# Swaps in an antibody Fv against Veg protein

The target was Veg protein from the Terrabacteria group.

Target sequence: MIEKIKNNLKEHLGEEVKIVFNSGRNRVEEYNAIITQMYNFVFVVKLIDGVNETKSFTYSDILTQTVEIQYQQK

Starting Fv, numbered sequentially along each chain: VH: QVQLVESGPEMRKPGESLKISCKTSGYTFTDYSIAWVRQLPGKGLQWMGIIYTGSGRTRYHPSVQGHVTMSTDSSLTTAYLQWSSLKASDTGIYYCARPSDDEDNYLFWASWGQGTLVTVSS VL: DIQLTQSPDSLAVSLGERATINCKSSQSLSYGDDDKAFLAWYQHKSGQPPKLLFFWASIRASGVSDRFSGSGSGTDFTLTIDNLQAEDVALYYCQHALRGMYNFGQGTKLEIK

Co-folded model of the target and the binder:
């Protein structure tokens, strides 16, 4: 459910995660990012490691598996 | 009203075990993380770790990793900090803390326990 | 590991004057769209738990006097106390909350001159 997705992201605010974006055309993009902001329907990440740009995703993108968040422990 | 009430002062000898508690009330326990912060004699505040009460996930400062254990009991709305073998250098004041109710502040701690004095000496 | 260094370690300021406390981070704490910084300020008075003053570097916490202000971005942050009063005698700490760590600066002792 969306609420469980939001709760998991909230626990990792300010932490580094890997984002796997599946465009559905056999294209998979991976980003290392920090979760920086959460809004009612979207969350924002800042990409790290040479890109240094900001992306936003909806919580529905995780629900539909268009986006996968891999929570990493260091 | 959000409240965090810590257990009372403790006196121990090196090598003894100890478990202190942080009893919470006035909110849904599993919605907010609990952090532990200590102040050792002559030192400033030191973050020790954080426990995410919804998932049970923990993060420890490297200086206490393997030396302390954080846990919770959701039925008692209580967080715990525990040593299996205390050292004299553990003498200090131990605080529990939780983030504010402000929905834009999930990280920074607005509610604090009163502190537990732990004294470890021969 | 992100380290916070406060300056000065201690200061004495006359009543009614301005106190300025600095916090420098070893790495940038500004990662949001609006350069929101993962930094907070706390006041710690003897015999009391710490009190949150500012979060996101500049956002005032509830119950904090207008005499206090927080500013800065990137690696350099400032806490300012205007019209200093006796009740402001305390230790002051900055803290980051980035990369799963929540470390404090070493603290700054504020006294009345």
């Amino acid at each position: 459910m969306i609420e469980k997705i939001k709760n998991n992201l909230k626990e990792h605010l300010g932490e580094e995660v890997k984002i796997v974006f599946n465009s559905g055309r056999n294209r998979v993009e991976e980003y290392n990012a920090i979760i920086t902001q959460m809004y009612n329907f979207v969350f924002v990440v800042k990409l790290i490691d040479g890109v240094n740009e900001t992306k936003s995703f909806t919580y529905s993108d995780i629900l539909t598996q268009t986006v996968e968040i891999q929570y990493q422990q260091k | 009203q959000v409240q965090l009430v810590e257990s009372g002062p403790e006196m121990r000898k090196p090598g003894e075990s100890l478990k202190i508690s942080c009893k919470t009330s006035g909110y849904t326990f599993t919605d907010y993380s609990i952090a532990w912060v200590r102040q050792l004699p002559g030192k400033g505040l030191q973050w020790m770790g954080i426990i995410y009460t919804g998932s049970g996930r923990t993060r420890y400062h490297p200086s206490v990793q393997g030396h302390v254990t954080m846990s919770t009991d959701s039925s008692l709305t209580t967080a715990y900090l525990q040593w299996s073998s205390l050292k004299a250098s553990d003498t200090g004041i131990y605080y529990c803390a939780r983030p504010s109710d402000d929905e834009d502040n999930y990280l920074f701690w607005a509610s604090w326990g009163q502190g537990t004095l732990v004294t470890v000496s021969s | 590991d992100i380290q916070l260094t406060q300056s000065p370690d201690s200061l004495a300021v006359s009543l009614g004057e301005r106190a300025t406390i600095n916090c420098k981070s070893s790495q940038s704490l500004s990662y949001g769209d609006d350069d929101k910084a993962f930094l907070a300020w706390y006041q710690h008075k003897s015999g009391q738990p710490p009190k949150l003053l500012f979060f996101w570097a500049s956002i005032r916490a509830s119950g904090v006097s207008d005499r206090f202000s927080g500013s800065g971005s990137g690696t350099d942050f400032t806490l300012t106390i205007d019209n200093l009063q006796a009740e402001d005698v305390a230790l002051y700490y900055c803290q980051h909350a980035l990369r799963g760590m929540y470390n404090f600066g070493q603290g700054t002792k504020l006294e009345i001159k």

All structures and binding effects described here came from computation rather than measurement.

## Heavy R57Y and light R99F

Together, heavy R57Y and light R99F were expected to weaken binding severely. Heavy Arg57 in CDR-H2 had formed a salt bridge with target Glu15 and touched Glu11 and His12. Light Arg99 in CDR-L3 had paired with target Glu16 and hydrogen-bonded to Gly14, backbone to backbone. The mutant could not be placed reliably. Losing positive charge beside this acidic loop was a plausible cause, though the swaps were not separated.

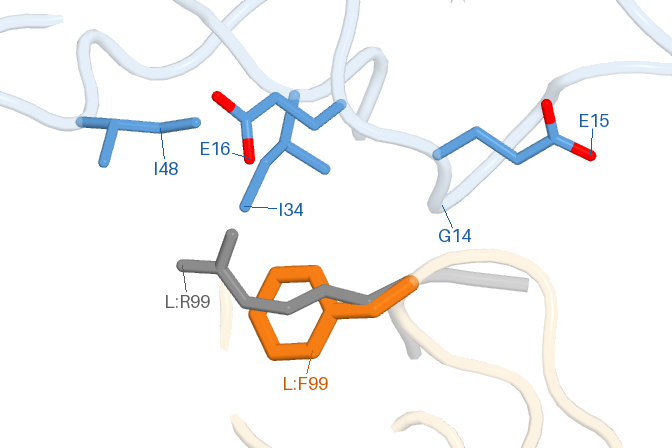
Light R99F near target Gly14, Glu15 and Glu16, with the old side chain gray, the new one orange and target residues blue. These views use one predicted model apiece and draw its polar contacts as dashes; a bond that most other predictions lack is treated as absent in the text.

## Light D33E

Predicted binding after light D33E was about the same as that of the parent, the best design so far. Light Asp33 in CDR-L1 had only grazed target Gln37, Val44 and Thr54, and the longer glutamate made no lasting contact. There was apparently little to lose here at this stage. The starting design remained the parent.

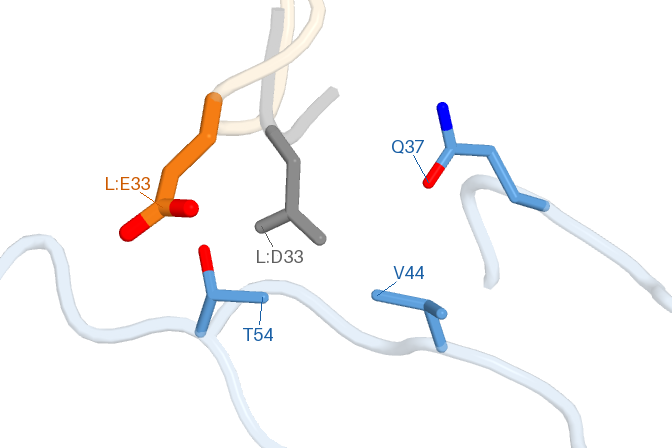
Light D33E with target Gln37, Val44 and Thr54.

## Heavy S55T

With heavy S55T, the binder was modelled to grip the target more loosely than the parent did. Heavy Ser55 in CDR-H2 had hydrogen-bonded to Glu11 on the target helix. Threonine kept that bond and added packing, while heavy Tyr52 and Arg57 formed new polar contacts with the same glutamate. These gains did not explain the decline, and the swap was dropped.

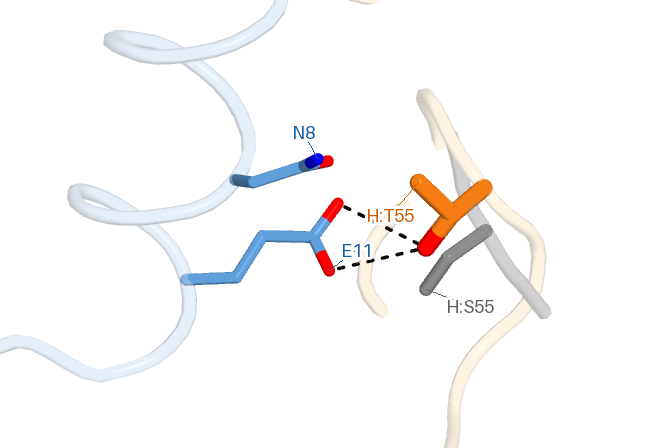
Heavy S55T beside target Asn8 and Glu11.

## Heavy Y52S and light D33E

The mutant carrying heavy Y52S and light D33E behaved in the predictions as a badly compromised binder. Heavy Tyr52 in CDR-H2 had rested against target Glu11 and hydrogen-bonded to Glu15, whereas light Asp33 was peripheral. No dependable pose emerged. Because D33E alone had been neutral, the likelier cause was the loss of the tyrosine, whose surface and reach serine could not match.

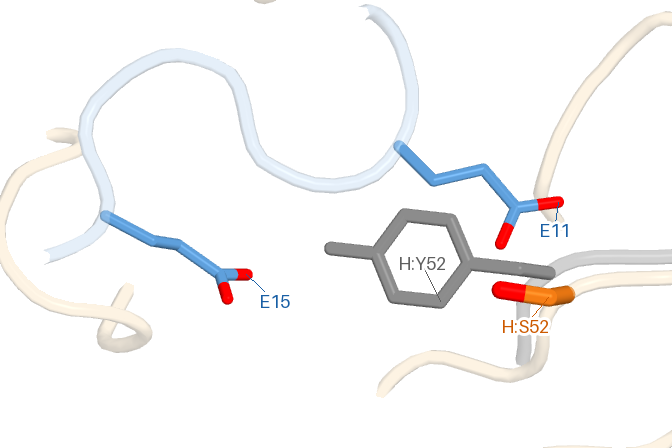
Heavy Y52S with target Glu11 and Glu15, the mutant overlaid on the parent's pose.

## Heavy R57Q and L107G

Heavy R57Q with L107G was expected to weaken binding greatly. Glutamine lacked the charge with which heavy Arg57 had engaged target Glu15. Glycine removed the hydrophobic side chain that heavy Leu107, in CDR-H3, had set against target Leu13. The complex had no trustworthy pose, and either loss could have been responsible. The parent was unchanged.

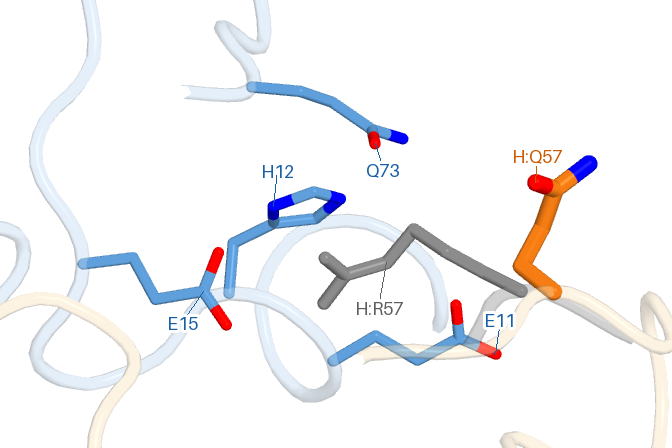
Heavy R57Q near target Glu11, His12 and Glu15, the mutant overlaid on the parent's pose.

## Heavy D31Y and D104G

Computed binding after heavy D31Y and D104G was stronger. In CDR-H1, heavy Asp31 had merely brushed target Lys10. Tyrosine reached along the helix, hydrogen-bonding to target Glu3, packing against Asn7 and bonding to Lys10 through its own backbone. In CDR-H3, heavy Asp104 had lacked a stable contact, and glycine lightly touched target Leu13. Heavy Ser55 also gained a backbone bond to target Glu11.

Wider coverage of the helix may have helped, as may removing acidic groups near a glutamate-rich surface, but neither swap was isolated. Both were carried forward in the new parent.

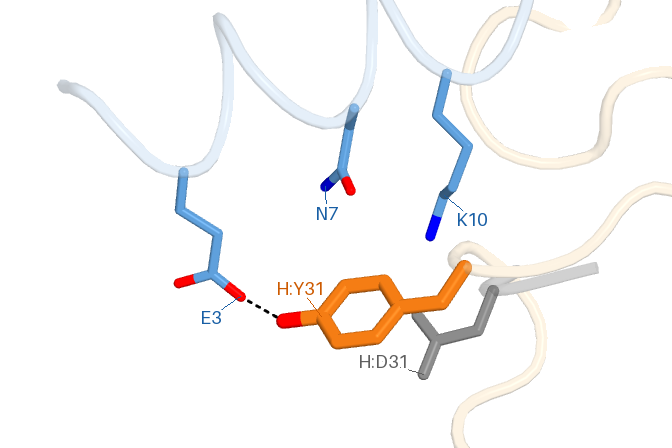
Heavy D31Y with target Glu3, Asn7 and Lys10.

## Heavy S55E

Once heavy S55E was made, the predicted grip was far looser than the parent's. Heavy Ser55 had bonded to target Glu11 through both its backbone and its hydroxyl. The mutant settled into no credible pose, probably because a negative side chain now faced that glutamate. Serine was retained.

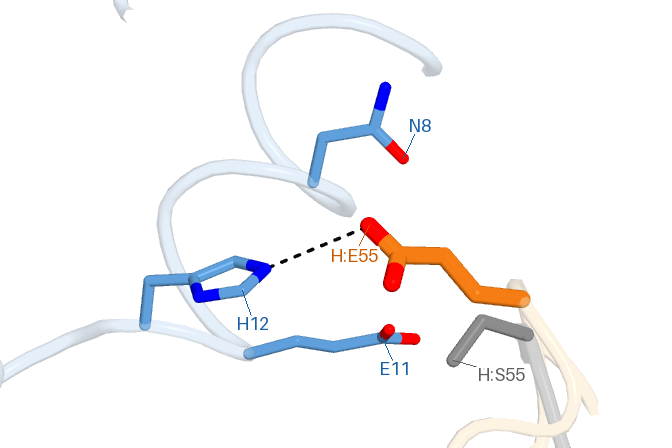
Heavy S55E near target Asn8, Glu11 and His12.

## Heavy G54H

Heavy G54H behaved computationally as a binder equivalent to the parent. Heavy Gly54 in CDR-H2 had offered a backbone hydrogen bond to target Glu11. Histidine preserved it, lay against target Asn7 and Glu11, and hydrogen-bonded to Asn8. The position evidently had room for a ring, but the added contacts brought no clear benefit and the swap was not kept.

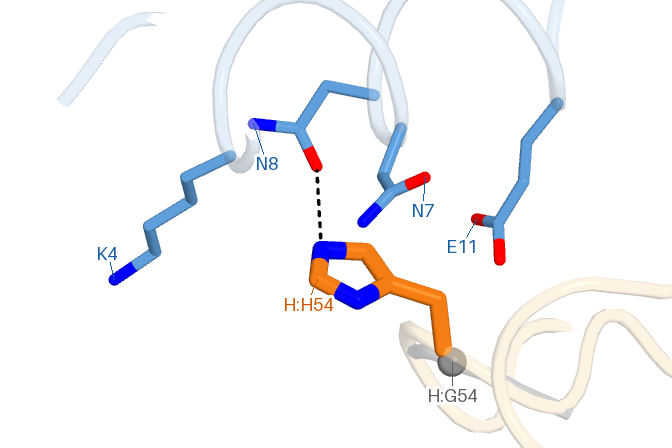
Heavy G54H with target Lys4, Asn7, Asn8 and Glu11.

## Heavy S55K and R57N

Heavy S55K with R57N was expected to leave binding essentially as it was. Lysine gave up the serine's bonds and only skimmed target Asn8 and Glu11. Asparagine packed against and hydrogen-bonded to target Glu11, but lacked the arginine's contacts with His12 and Glu15.

The pose shifted. Heavy Tyr31 gained packing with target Glu3, heavy Tyr52 met target Lys10, and heavy Arg59 bonded to the target backbone at Glu11. Packing was lost between heavy Tyr106 and target Leu13, and between light Arg99 and target Glu16. These changes may have balanced, showing that heavy Arg57 was replaceable in this combination. The parent stood.

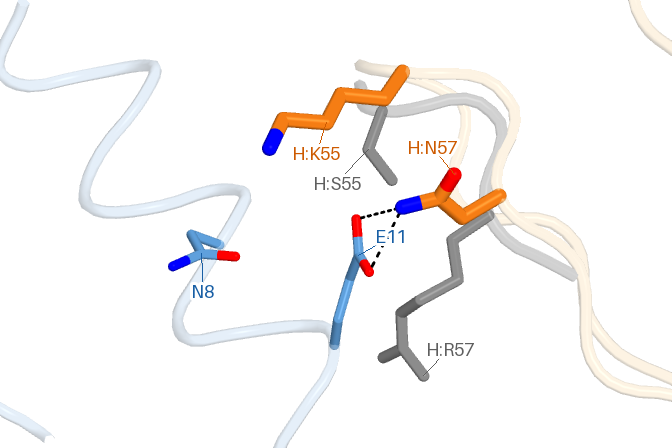
Heavy R57N and S55K with target Asn8 and Glu11, the parent overlaid on the new pose.

## Heavy S55G

Modelled binding after heavy S55G was stronger. Glycine lost the hydroxyl bond to target Glu11 but kept the backbone bond. The pose moved, bringing heavy Tyr52 against target Lys10 and letting heavy Arg57 pack on target Glu11 and hydrogen-bond to His12. Removing the side chain may have let CDR-H2 settle better against the helix, consistent with the poorer result for branched threonine. This mutant became the parent.

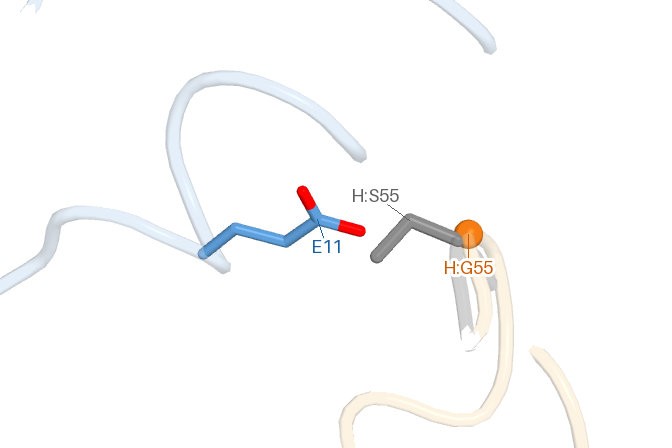
Heavy S55G with target Glu11, the parent overlaid on the new pose.

## Light Y31F

With light Y31F, the binder was predicted to hold the target less tightly than the parent did. Light Tyr31 in CDR-L1 had lain against target Ile34, Lys46 and Ile48, with a backbone bond to Lys46. Phenylalanine instead contacted target Thr36, and light Lys36 lost its packing against target Gln37. The hydroxyl may have helped position the ring, although it had no identified hydrogen bond. Tyrosine was kept.

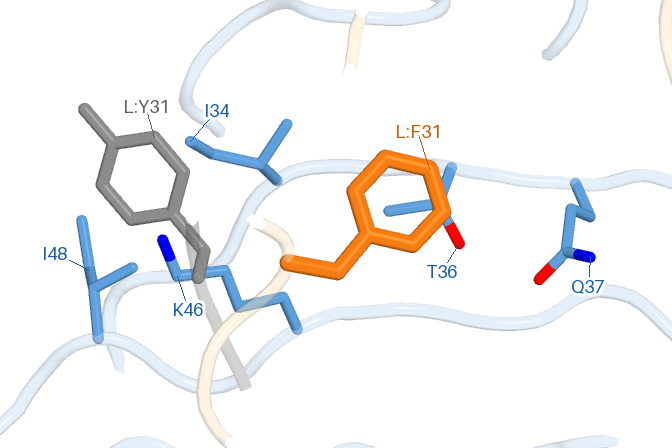
Light Y31F among target Ile34, Thr36, Gln37, Lys46 and Ile48.

## Light F38I

Light F38I behaved in the model as an improved binder. Light Phe38 in CDR-L1 had touched target Gly14, Ile34 and Thr36, whereas isoleucine retained only Thr36. The backbone bond from light Tyr31 to target Lys46 disappeared, as did packing between light Lys36 and target Gln37. A smaller hydrophobic group may have fitted the target strand more comfortably, but the contacts alone did not account for the gain. The swap was carried forward.

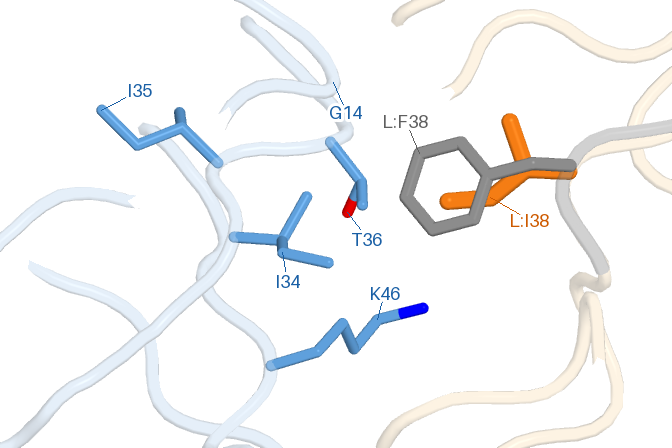
Light F38I near target Gly14, Ile34, Thr36 and Lys46.

## Light Y31L and L98Y

Light Y31L with L98Y was expected to weaken binding. Like phenylalanine before it, leucine at light position 31 left target Ile34, Lys46 and Ile48 for Thr36. Tyrosine at light position 98, in CDR-L3, packed against target Ile34 as leucine had. Light Gly32 and Asp33 lost their hydrogen bonds to target Asn52 and Thr54, respectively, although light Ser30 gained one to target Lys46 and heavy Gly55 to target Glu11.

The resemblance to Y31F suggested that losing light Tyr31 unsettled CDR-L1, but a cost from L98Y could not be excluded. Neither swap was kept.

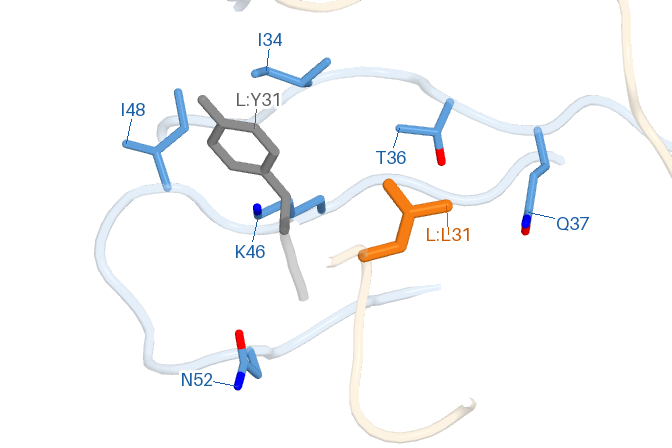
Light Y31L with target Ile34, Thr36, Lys46, Ile48 and Asn52.

## Heavy G55S and G104D

Computed binding after heavy G55S and G104D, which restored the starting residues, was much weaker. In the parent, heavy Gly55 only grazed target Glu11, while heavy Gly104 made a main-chain hydrogen bond with the backbone of target Met38. The mutant had no reliable placement. Since the starting design had accommodated both side chains, the evolved pose may have left less room for them. Their separate effects were unresolved, and both glycines stayed.

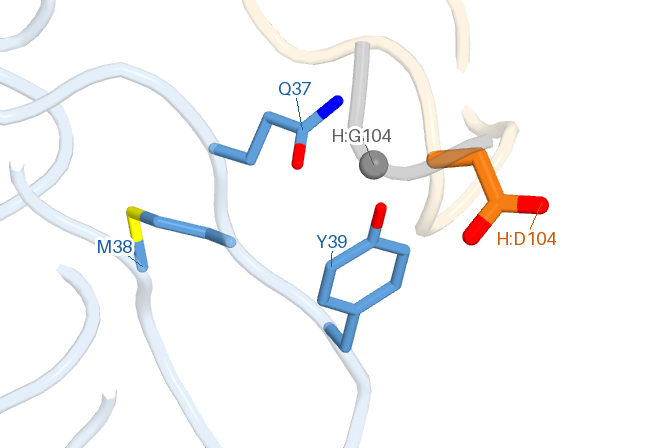
Heavy G104D near target Gln37, Met38 and Tyr39.

## Heavy Y52T

Once heavy Y52T was made, the modelled grip was far looser than the parent's. Heavy Tyr52 had packed against target Lys10 and Glu11, and no convincing pose remained with threonine. This single swap supported the inference from Y52S: a small hydroxyl-bearing residue seemed unable to replace a broad ring against these long side chains. Tyrosine was retained.

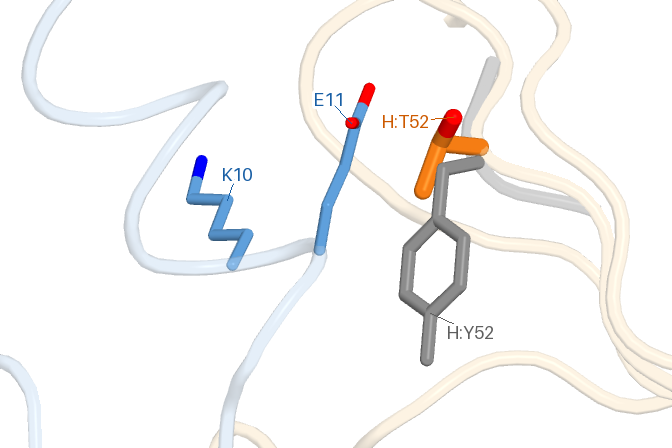
Heavy Y52T with target Lys10 and Glu11, the mutant overlaid on the parent's pose.

## Heavy G54S

Heavy G54S was predicted to behave much like the parent. Heavy Gly54 had made only glancing contact with target Asn7, and serine both packed against it and formed a hydrogen bond. As with histidine, extra contact brought no evident advantage, perhaps because it merely replaced interactions with water. Glycine remained.

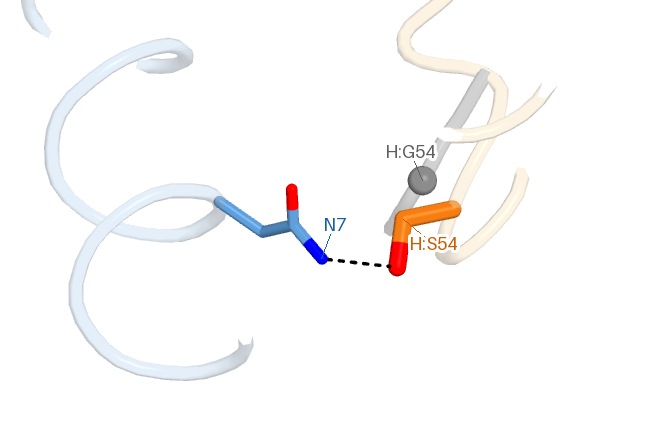
Heavy G54S beside target Asn7.

## Heavy E103W

Heavy E103W was expected to weaken binding. Heavy Glu103 in CDR-H3 had bonded to target Tyr39 through its backbone. Tryptophan kept this bond and added a backbone bond to target Gln37. However, light Gly32 lost its bond to target Asn52, and light Ile38 no longer packed against target Thr36. The bulky ring may have disturbed how the light chain sat, and it was not adopted.

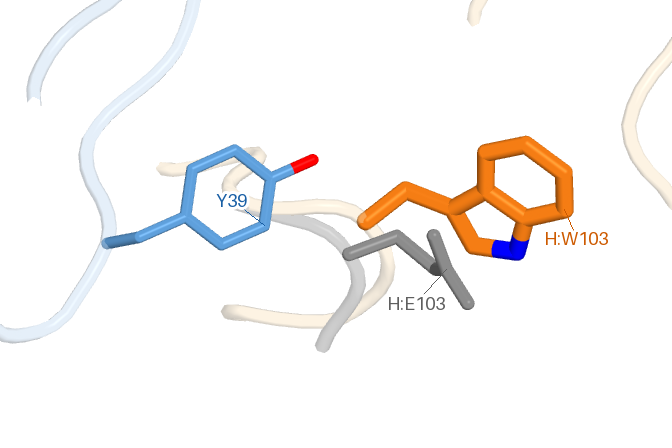
Heavy E103W with target Tyr39.

## Heavy G104T and light G32Y

Predicted binding after heavy G104T and light G32Y was far weaker. Both glycines had engaged the target through their backbones, heavy Gly104 with target Met38 and light Gly32 with target Asn52. The mutant could not be positioned with confidence. New side chains may have obstructed these close approaches or altered the loops, but neither swap could be singled out. The parent was retained.

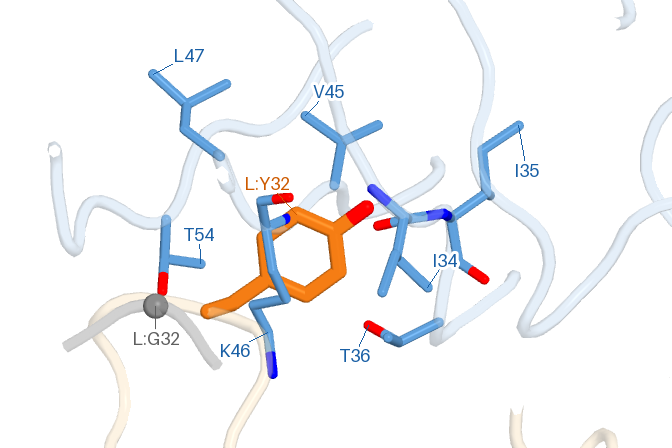
Light G32Y near target Ile34, Thr36, Lys46 and Thr54, the mutant overlaid on the parent's pose.

## Final design

The best design carried heavy D31Y, S55G and D104G with light F38I. It had a confidently modelled interface and was predicted to bind far better than the starting Fv.

Final sequence: VH: QVQLVESGPEMRKPGESLKISCKTSGYTFTYYSIAWVRQLPGKGLQWMGIIYTGGGRTRYHPSVQGHVTMSTDSSLTTAYLQWSSLKASDTGIYYCARPSDDEGNYLFWASWGQGTLVTVSS VL: DIQLTQSPDSLAVSLGERATINCKSSQSLSYGDDDKAILAWYQHKSGQPPKLLFFWASIRASGVSDRFSGSGSGTDFTLTIDNLQAEDVALYYCQHALRGMYNFGQGTKLEIK

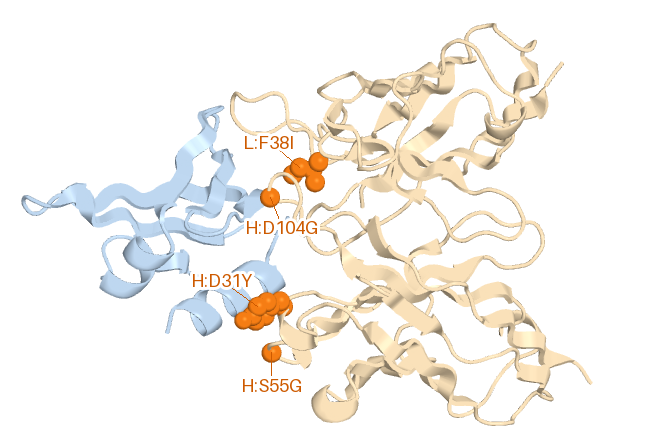
The final complex, with the target pale blue, the binder pale orange and side chains that differ from the start as orange spheres.

## What the predictions favored

Along the target helix, the predictions favored an aromatic ring at heavy Tyr52, against target Lys10 and Glu11, and glycine at heavy position 55. Heavy Tyr31, reaching target Glu3, and heavy Gly104, meeting the target backbone at Met38, were favored as a pair. Heavy Tyr106 and Leu107 covered target Leu13 with hydrophobic surface, though neither was tested alone.

The acidic target loop was matched by positive charge, with heavy Arg59 at target Glu15 and light Arg99 at target Glu16. Heavy Arg57 engaged target Glu11 and His12 but was not indispensable. On the target strands, the predictions favored light Tyr31 against target Ile34 and Lys46, and compact light Ile38 against target Thr36. Light Gly32, Asp33 and Asp34 supplied polar contacts to target Asn52, Thr54 and Lys46, respectively.

The predictions disfavored small replacements for heavy Tyr52, threonine or glutamate at heavy position 55, tryptophan at heavy position 103 and loss of the light Tyr31 hydroxyl. Adding side chains at heavy Gly104 or light Gly32 looked risky, although only in combined swaps. Heavy position 54 was permissive, and additional contacts alone were a poor guide to predicted binding.